# Substitutions in a nanobody against a DUF4364 protein

The target is a DUF4364 domain-containing protein from Oscillospiraceae.

Target sequence: MENGAFGGGVDPGGLRDADDVKILICYLLKNLKQPLPLQTLAEALQQDGLVNYFTLADALHALLLSGHVDQVEQDGEKAYKATRLGAGTADMFERRLPLSVREKAVRAGVRLLARQKRDAENKVEITPSGAGFAVRCTVLDGEDTLLSISLLVPDRAQAEAVRQQFLHDPATVYRGAVALMTGDIDAVGGMLPRKPPVE

Starting nanobody, numbered sequentially along the chain: QVQLVESGGGSVQAGGSLRLSCAASGVISGIKAMGWFRQAPGKQREFVAAIWIKDGKTYYADSVKGRFTITRDNAKNTMYLQMDSLKPEDTAVYYCNALYDDEDSPLEDYWGQGTQVTVSS

Computed backbone of the complex, before any changes:
Amino acid sequence: MENGAFGGGVDPGGLRDADDVKILICYLLKNLKQPLPLQTLAEALQQDGLVNYFTLADALHALLLSGHVDQVEQDGEKAYKATRLGAGTADMFERRLPLSVREKAVRAGVRLLARQKRDAENKVEITPSGAGFAVRCTVLDGEDTLLSISLLVPDRAQAEAVRQQFLHDPATVYRGAVALMTGDIDAVGGMLPRKPPVE
Amino acid sequence: QVQLVESGGGSVQAGGSLRLSCAASGVISGIKAMGWFRQAPGKQREFVAAIWIKDGKTYYADSVKGRFTITRDNAKNTMYLQMDSLKPEDTAVYYCNALYDDEDSPLEDYWGQGTQVTVSS
């Protein structure tokens, strides 16, 4: 039984019916076509106030008990996937969900999965160091460290600027560092934005 | 099983501050998130704040953003709620919650007994 105390954190355009929350979970898990860790699922559904975290946990638990969702292990972490029953429920009842709600949830899930992959492969650590901050940027390929660069900056705003720029395009940072350290100036020039052809 | 013990409630004047604590004990390895809820007399229980254990990411109800801060001490398995700029509307019983999830006990909630916060004009 869901009471108003647990539904009060949902925006007017969000879901308030416990069954609607369950349908949305099945819909999201079916459409992303991969298991989602609990926090990823919660974050996908809680953006823009779609579902509060307690309502999500309750609905997800009921889906496990009813066989619409399975818990699986993925890379040492527990994750959730829609079963054949759950995917069928999503197919049958998706039109009950407002289109804006469905689209927001799937877009959030896609963005979170992409961010998690980048975060797993590209890391930034900011620690106080003397009067400033040490910013360590690391590029990983599986268990291998391809690059680790540490910069000392004078304040936290600059540390955050380094973090934001590195995480925006870590591949260019990696290629640039290799090119500069091997003296390949032509490769460095190739990383600059190209002008459109005049002809 | 998980046990949650709140402390730090009390009475303050409007504009004052309080810090709530929630200590978790028992089988705590399965806790994935901890949070605070509150219930005023005659009102429905409402979400206040939560913190995810894995990465420390935090979420707040709109009514408390900028005034309340949730933190966690990993070494002590204790969650804190710093409540600043308190208003009479914040008067409620505050409950600690832990969302527990492991293979044997998936997605179970644990609740503390609650601690009273009273804010007078």

Every structure and outcome here comes from prediction, with no binding measured.

## CDR3 and the target's strands

What does Asp101→Ser, in the nanobody's CDR3, do to the starting design?

Predicted binding is much weaker. Asp101 hydrogen-bonds to Gln71 and Tyr80, both on strands of the target. Serine is shorter and uncharged, so it probably cannot bridge these partners as a carboxylate does, though the candidate has no reliable pose in which to check. The starting design remains the incumbent, the best design so far.

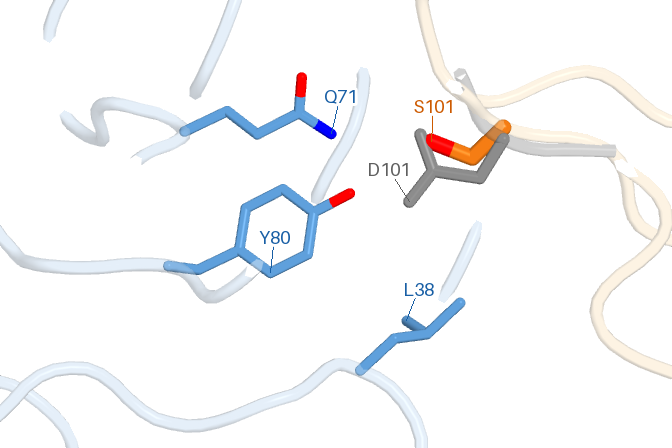
Asp101→Ser laid onto the earlier pose, with the old side chain in gray, the new one in orange, and the target's Leu38, Gln71 and Tyr80 in blue. Throughout, dashed lines are the polar contacts of just the one model drawn; only those that persist from model to model count as bonds in the text.

## CDR2 and its surroundings

How does the nanobody fare with Asp55→Asn/Pro106→Arg, in CDR2 and CDR3 respectively?

This candidate is expected to be a much weaker binder. In the incumbent, Asp55 hydrogen-bonds to the target's Gln39 while lying near the like charge of Glu43, and Pro106 only grazes the target's His61. One substitution removes a charge, and the other swaps a loop-stiffening ring for a long, positive side chain. The candidate cannot be docked with confidence, and this pair alone cannot show which change is responsible. It is set aside.

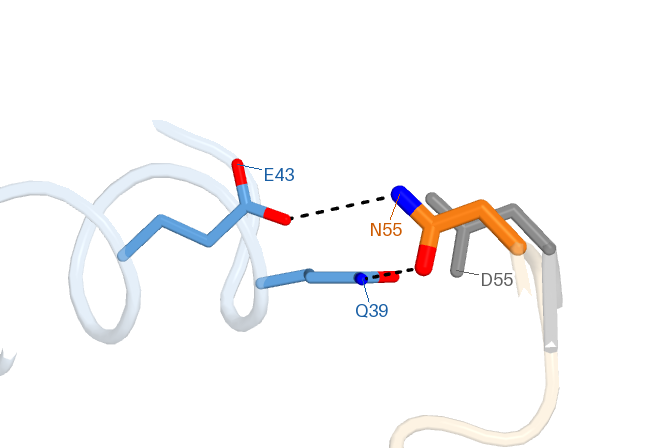
The Asp55→Asn substitution of this pair, with the target's Gln39 and Glu43.

What happens with Asp55→Asn alone?

The candidate is predicted to bind better. Asn55 keeps the hydrogen bond to the target's Gln39 without placing a negative charge beside Glu43, and relief of that repulsion is the likely benefit. The nanobody's Asn97 also gains packing and a backbone hydrogen bond with the target's Tyr53. By comparison, the previous loss points to Pro106→Arg, perhaps because proline helps shape CDR3. Asn55 is carried forward in the new incumbent.

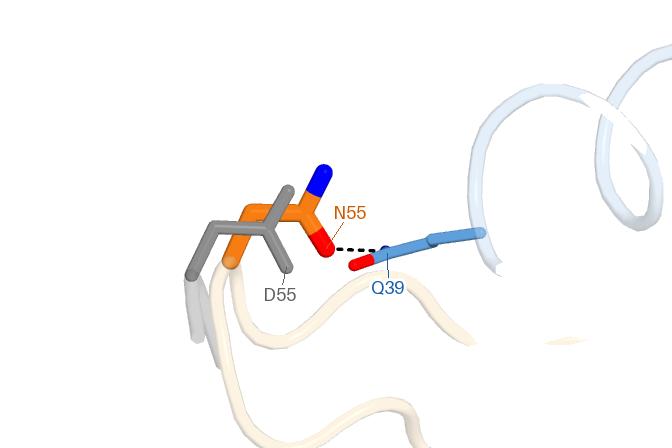
Asp55→Asn beside the target's Gln39.

Next door in CDR2, what is the effect of Lys54→Leu?

Predicted binding is essentially unchanged. Lys54 forms a salt bridge with Glu77 on a target strand, whereas leucine merely brushes the target's Gln39. The bridge seems to contribute little, as is common when water competes for both charges. The incumbent keeps Lys54.

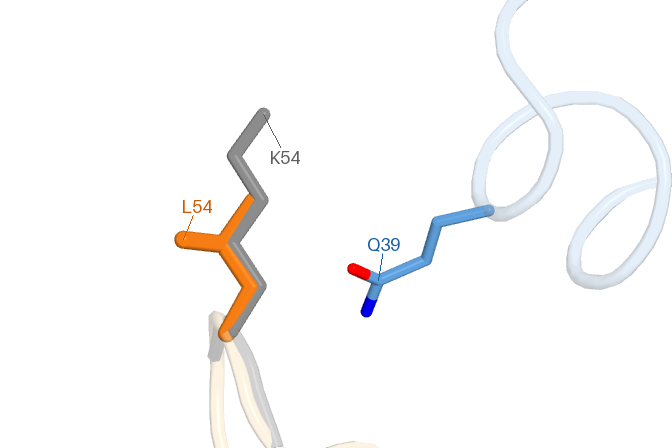
Lys54→Leu near the target's Gln39, with the old binder laid onto the new pose.

What follows from Ala50→Phe, at the start of CDR2?

The nanobody is predicted to bind far worse. The methyl group of Ala50 rests against the target's Tyr53, as do the framework residues Phe37 and Phe47. Another aromatic ring might seem a good partner for tyrosine, but it probably takes up space that Tyr53 itself needs. No convincing pose emerges, and Ala50 stays.

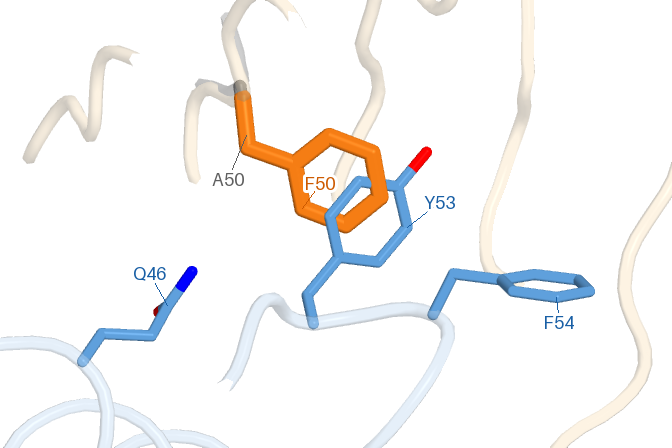
Ala50→Phe laid onto the earlier pose, with the target's Gln46, Tyr53 and Phe54.

Where does the CDR2 pair Asn55→Thr/Tyr59→Phe leave the design?

It is expected to be a weaker binder. Thr55 retains the hydrogen bond to the target's Gln39 and adds packing against it. Phe59 lies against the target's Gln46, as Tyr59 does, and also meets Glu43. Meanwhile, the nanobody's Asn97 loses its packing on the target's Tyr53. Removing a hydroxyl beside such polar residues may be costly, but the contacts do not clearly explain the decline or assign it to either substitution. Neither is kept.

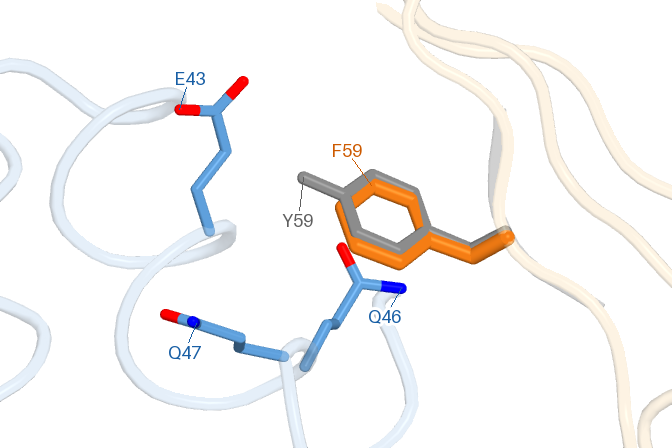
Tyr59→Phe with the target's Glu43, Gln46 and Gln47.

## The loops facing the target's helices

How does CDR3 respond to Leu99→Met?

Predicted binding is far weaker. Leu99 sits against the target's Tyr53 and Ala57. Methionine is also hydrophobic, but it is longer, unbranched and more flexible, and the candidate yields no trustworthy pose. The site appears to require a particular shape as well as a nonpolar surface. Leu99 is retained.

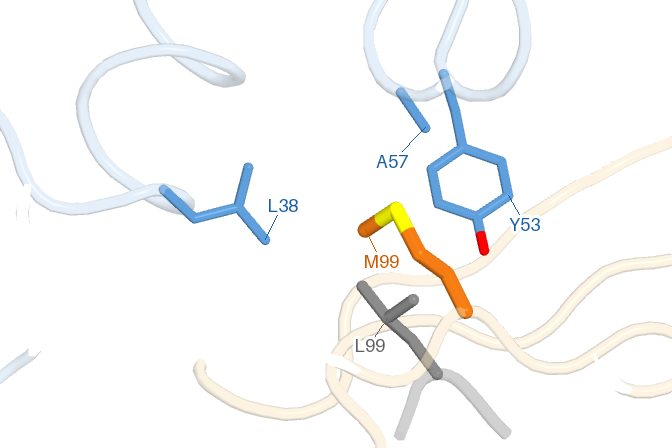
Leu99→Met with the target's Leu38, Tyr53 and Ala57.

What comes of Trp52→Tyr/Asp109→Ser, in CDR2 and CDR3?

The result is expected to be a far weaker binder. In the incumbent, Trp52 spreads across the target's Leu38, Gln39, Ala42 and Tyr53 and hydrogen-bonds to Gln46, while Asp109 leans on the target's Phe54. Tyrosine's smaller ring probably cannot cover the same surface, and serine offers little to pack with. With both changed and no dependable pose, their effects cannot be separated. The incumbent stands.

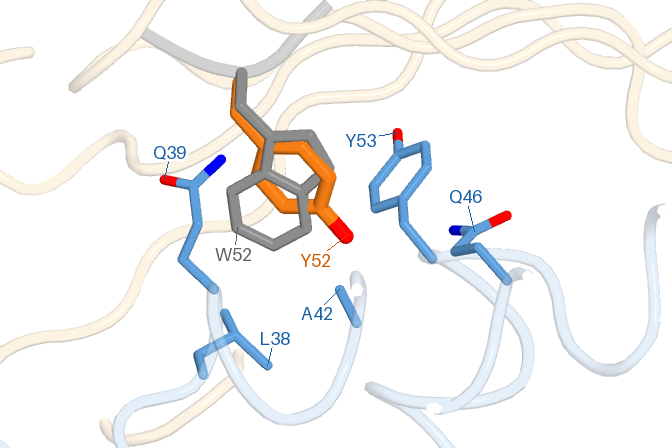
Trp52→Tyr with the target's Leu38, Gln39, Ala42, Gln46 and Tyr53.

What about Ala33→Val/Asp109→His, in CDR1 and CDR3?

Predicted binding is stronger. Val33 contacts the target's Tyr53 as alanine does, but with more nonpolar surface. His109 keeps the packing on the target's Phe54 and adds a hydrogen bond to Asp58, an acid that aspartate would tend to repel.

Elsewhere, the nanobody's Asn97 trades its packing and backbone hydrogen bond with the target's Tyr53 for packing on Phe54, and framework Asp62 comes near the like charge of the target's Asp11. Either substitution could account for the net gain. Both join Asn55 in the new incumbent.

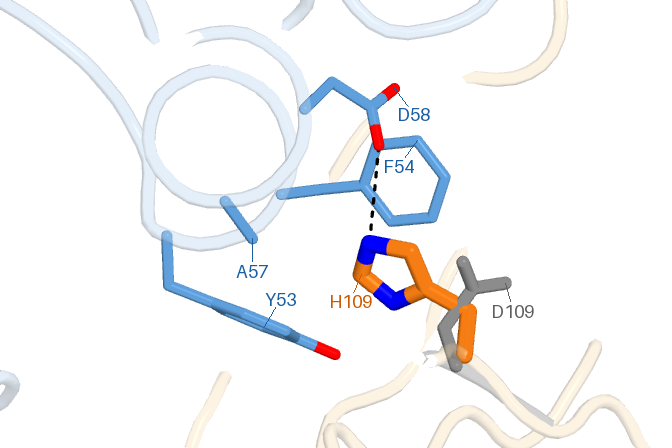
Asp109→His with the target's Tyr53, Phe54, Ala57 and Asp58, the old binder laid onto the new pose.

## The end of CDR1

How does the incumbent take Gly35→Asn/Asp101→Asn, in CDR1 and CDR3?

The candidate is predicted to bind much worse. Gly35 makes a backbone hydrogen bond with the target's Tyr53, and Asn35 replaces it with packing. The nanobody's Phe37, Phe47 and Ala50 all lose their packing on that tyrosine, suggesting that the new side chain unseats it.

Asn101 still hydrogen-bonds to the target's Tyr80 but loses aspartate's bond to Gln71 and its packing on Leu38. New contacts from Trp52 to the target's Tyr53, and from Pro106 to its His61, do not compensate. Both substitutions may contribute, and both are dropped.

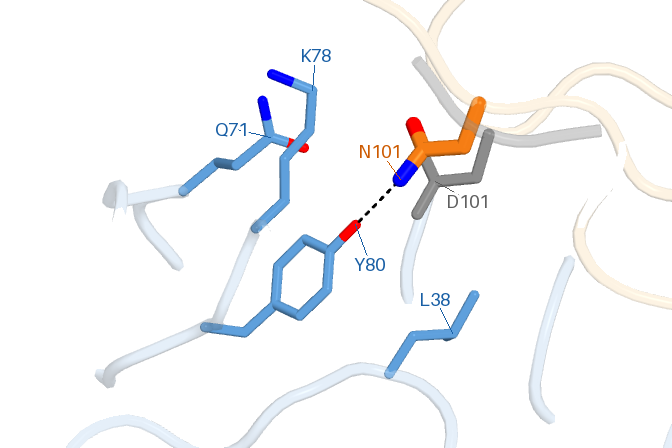
Asp101→Asn with the target's Leu38, Gln71, Lys78 and Tyr80.

What does Gly35→Phe do on its own?

Predicted binding is much weaker, and no credible pose is found. Glycine's lack of a side chain probably lets the target's Tyr53 come close enough to hydrogen-bond to the backbone, and a phenyl ring would block that approach. Gly35 stays.

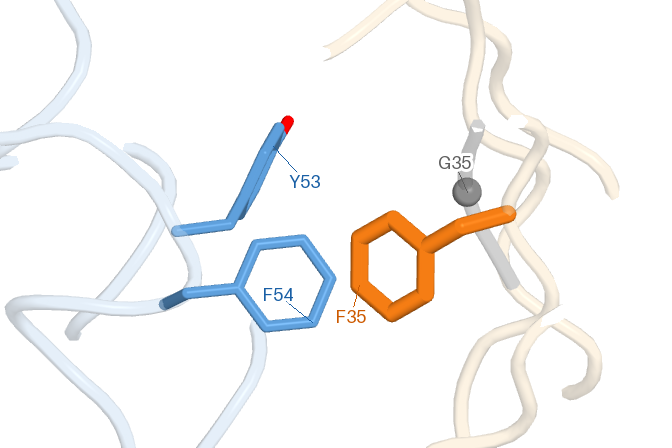
Gly35→Phe with the target's Tyr53 and Phe54.

And Gly35→Arg, with a more flexible side chain?

This too is expected to be a much weaker binder. The pose shifts, the backbone hydrogen bond disappears, and Arg35 makes only glancing contact with the target's Tyr53. The nanobody's Val33 and Ala50 lose their packing on it as well. Asp62 moves clear of the target's Asp11, but that does not offset the losses. Since polar, aromatic and charged replacements all accompany large declines, lack of room is the simplest inference. The incumbent is unchanged.

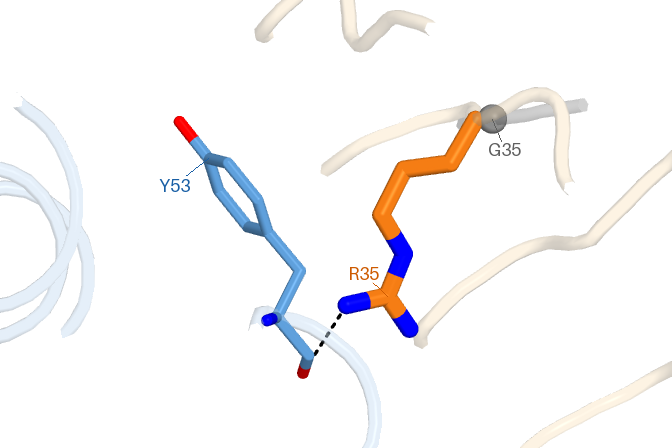
Gly35→Arg beside the target's Tyr53.

## CDR3 and the surface around the target's Tyr53

What results from shrinking one CDR3 leucine and enlarging another, Leu99→Gly/Leu107→Phe?

The nanobody is predicted to bind far worse. Gly99 scarcely reaches the target's Tyr53 and leaves Ala57 behind. Leu107 nestles among the target's Leu38, Leu60, His61 and Tyr80, but Phe107 keeps only Leu38, so the larger residue actually meets fewer partners.

The backbone bond from Gly35 to the target's Tyr53 also goes. New hydrogen bonds from Trp52 and Asn55 to the target's Gln46 and Glu43, respectively, do not rescue the candidate. Lost hydrophobic fit is the likely cause, though each substitution's share is unknown. Both leucines stay.

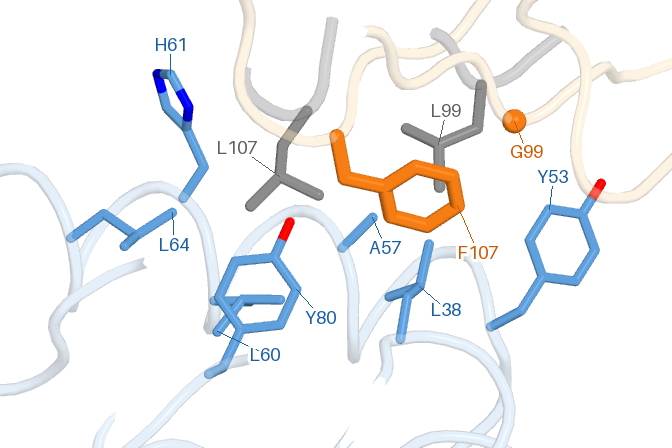
Leu99→Gly/Leu107→Phe with the target's Leu38, Tyr53, Ala57, Leu60, His61, Leu64 and Tyr80.

What is the effect of Glu103→Asp/His109→Asn, both in CDR3?

The candidate is predicted to bind about as well as the incumbent. Glu103 only skims the target's Lys78, and Asp103 is similarly peripheral, near Lys78 and Gln71. Asn109 still packs against the target's Phe54 but loses the hydrogen bond to Asp58, while Asn97 loses its packing on Phe54.

The bond to the target's Asp58 therefore seems dispensable. The earlier gain may owe more to removing Asp109's charge, or to Val33, although no candidate isolates either. The incumbent keeps Glu103 and His109.

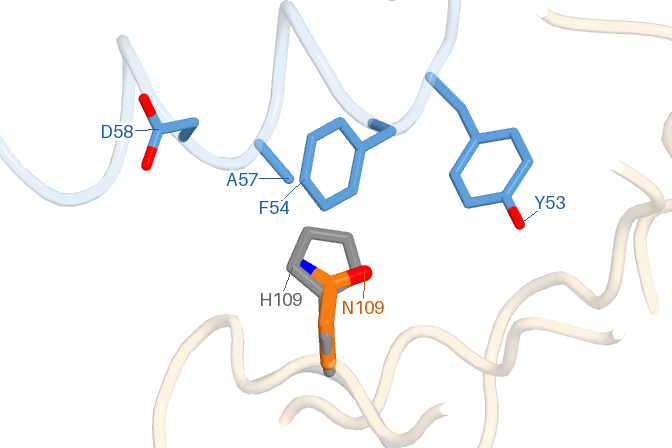
His109→Asn with the target's Tyr53, Phe54, Ala57 and Asp58.

How does Gly35→Asn/Ala50→Arg, in CDR1 and CDR2, turn out?

Predicted binding is far weaker. Asn35 loses glycine's backbone hydrogen bond and hardly touches the target's Tyr53. Arg50 packs on that tyrosine, as alanine does, but Phe37 and Phe47 no longer do. The nanobody's Tyr59 also shifts from the target's Gln46 to Glu43. Both substitutions add bulk where small residues flank the tyrosine, so crowding is a plausible explanation, consistent with the other changes at these positions. Neither is adopted.

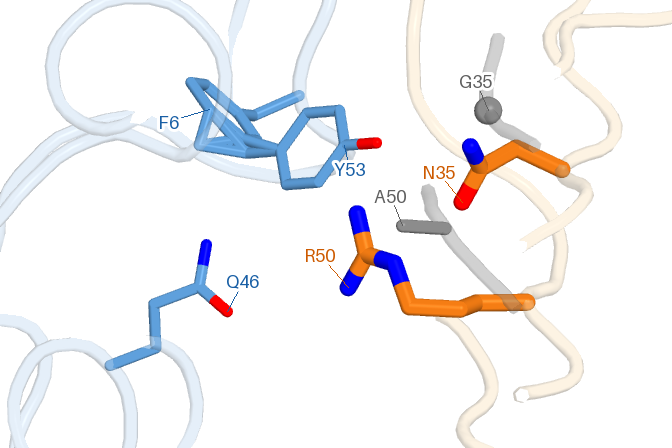
Gly35→Asn/Ala50→Arg with the target's Phe6, Gln46 and Tyr53.

## The design and its target

The best design carries Ala33→Val/Asp55→Asn/Asp109→His. It is expected to be a much stronger binder than the starting nanobody, though its predicted interface is only moderately confident.

Final sequence: QVQLVESGGGSVQAGGSLRLSCAASGVISGIKVMGWFRQAPGKQREFVAAIWIKNGKTYYADSVKGRFTITRDNAKNTMYLQMDSLKPEDTAVYYCNALYDDEDSPLEHYWGQGTQVTVSS

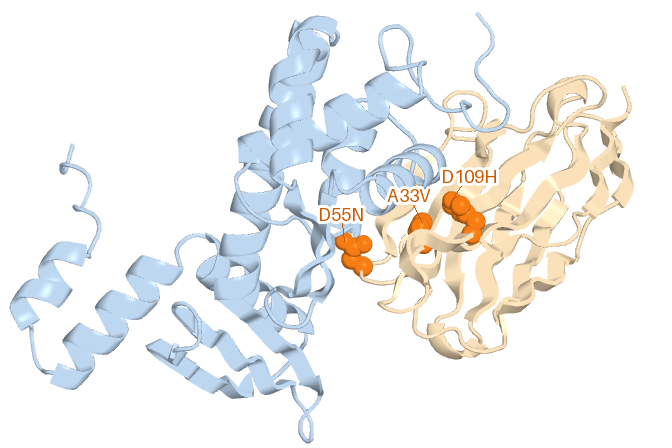
The whole final complex, with the target in pale blue, the binder in pale orange, and side chains that differ from the start as orange spheres.

Above all, the predictions favor a snug seat for the target's Tyr53 and neighbouring Phe54. On the nanobody, Gly35 and Ala50 appear to leave room for the tyrosine, Val33, Phe37, Phe47 and Leu99 pack around it, and Asn97 hydrogen-bonds to it. Phe37, Asn97, His109 and Trp111 meet the target's Phe54.

Around this centre, they favor keeping Trp52's broad ring on the target's Leu38, Gln39 and Ala42, and Leu107 among its Leu38, Leu60, His61 and Tyr80, although both were changed only in pairs. Position 101 suits aspartate, which reaches the target's Gln71 and Tyr80. Position 55 suits asparagine, a neutral partner for the target's Gln39 near acidic Glu43. Histidine or asparagine appears acceptable at 109, and positions 54 and 103 seem tolerant.

The predictions argue against bulk at nanobody positions 35 and 50, reshaping Leu99, shortening Asp101, putting arginine in place of Pro106, and setting a negative charge beside the target's Glu43. Added contacts at the edges do not make up for disturbing the fit around the target's Tyr53.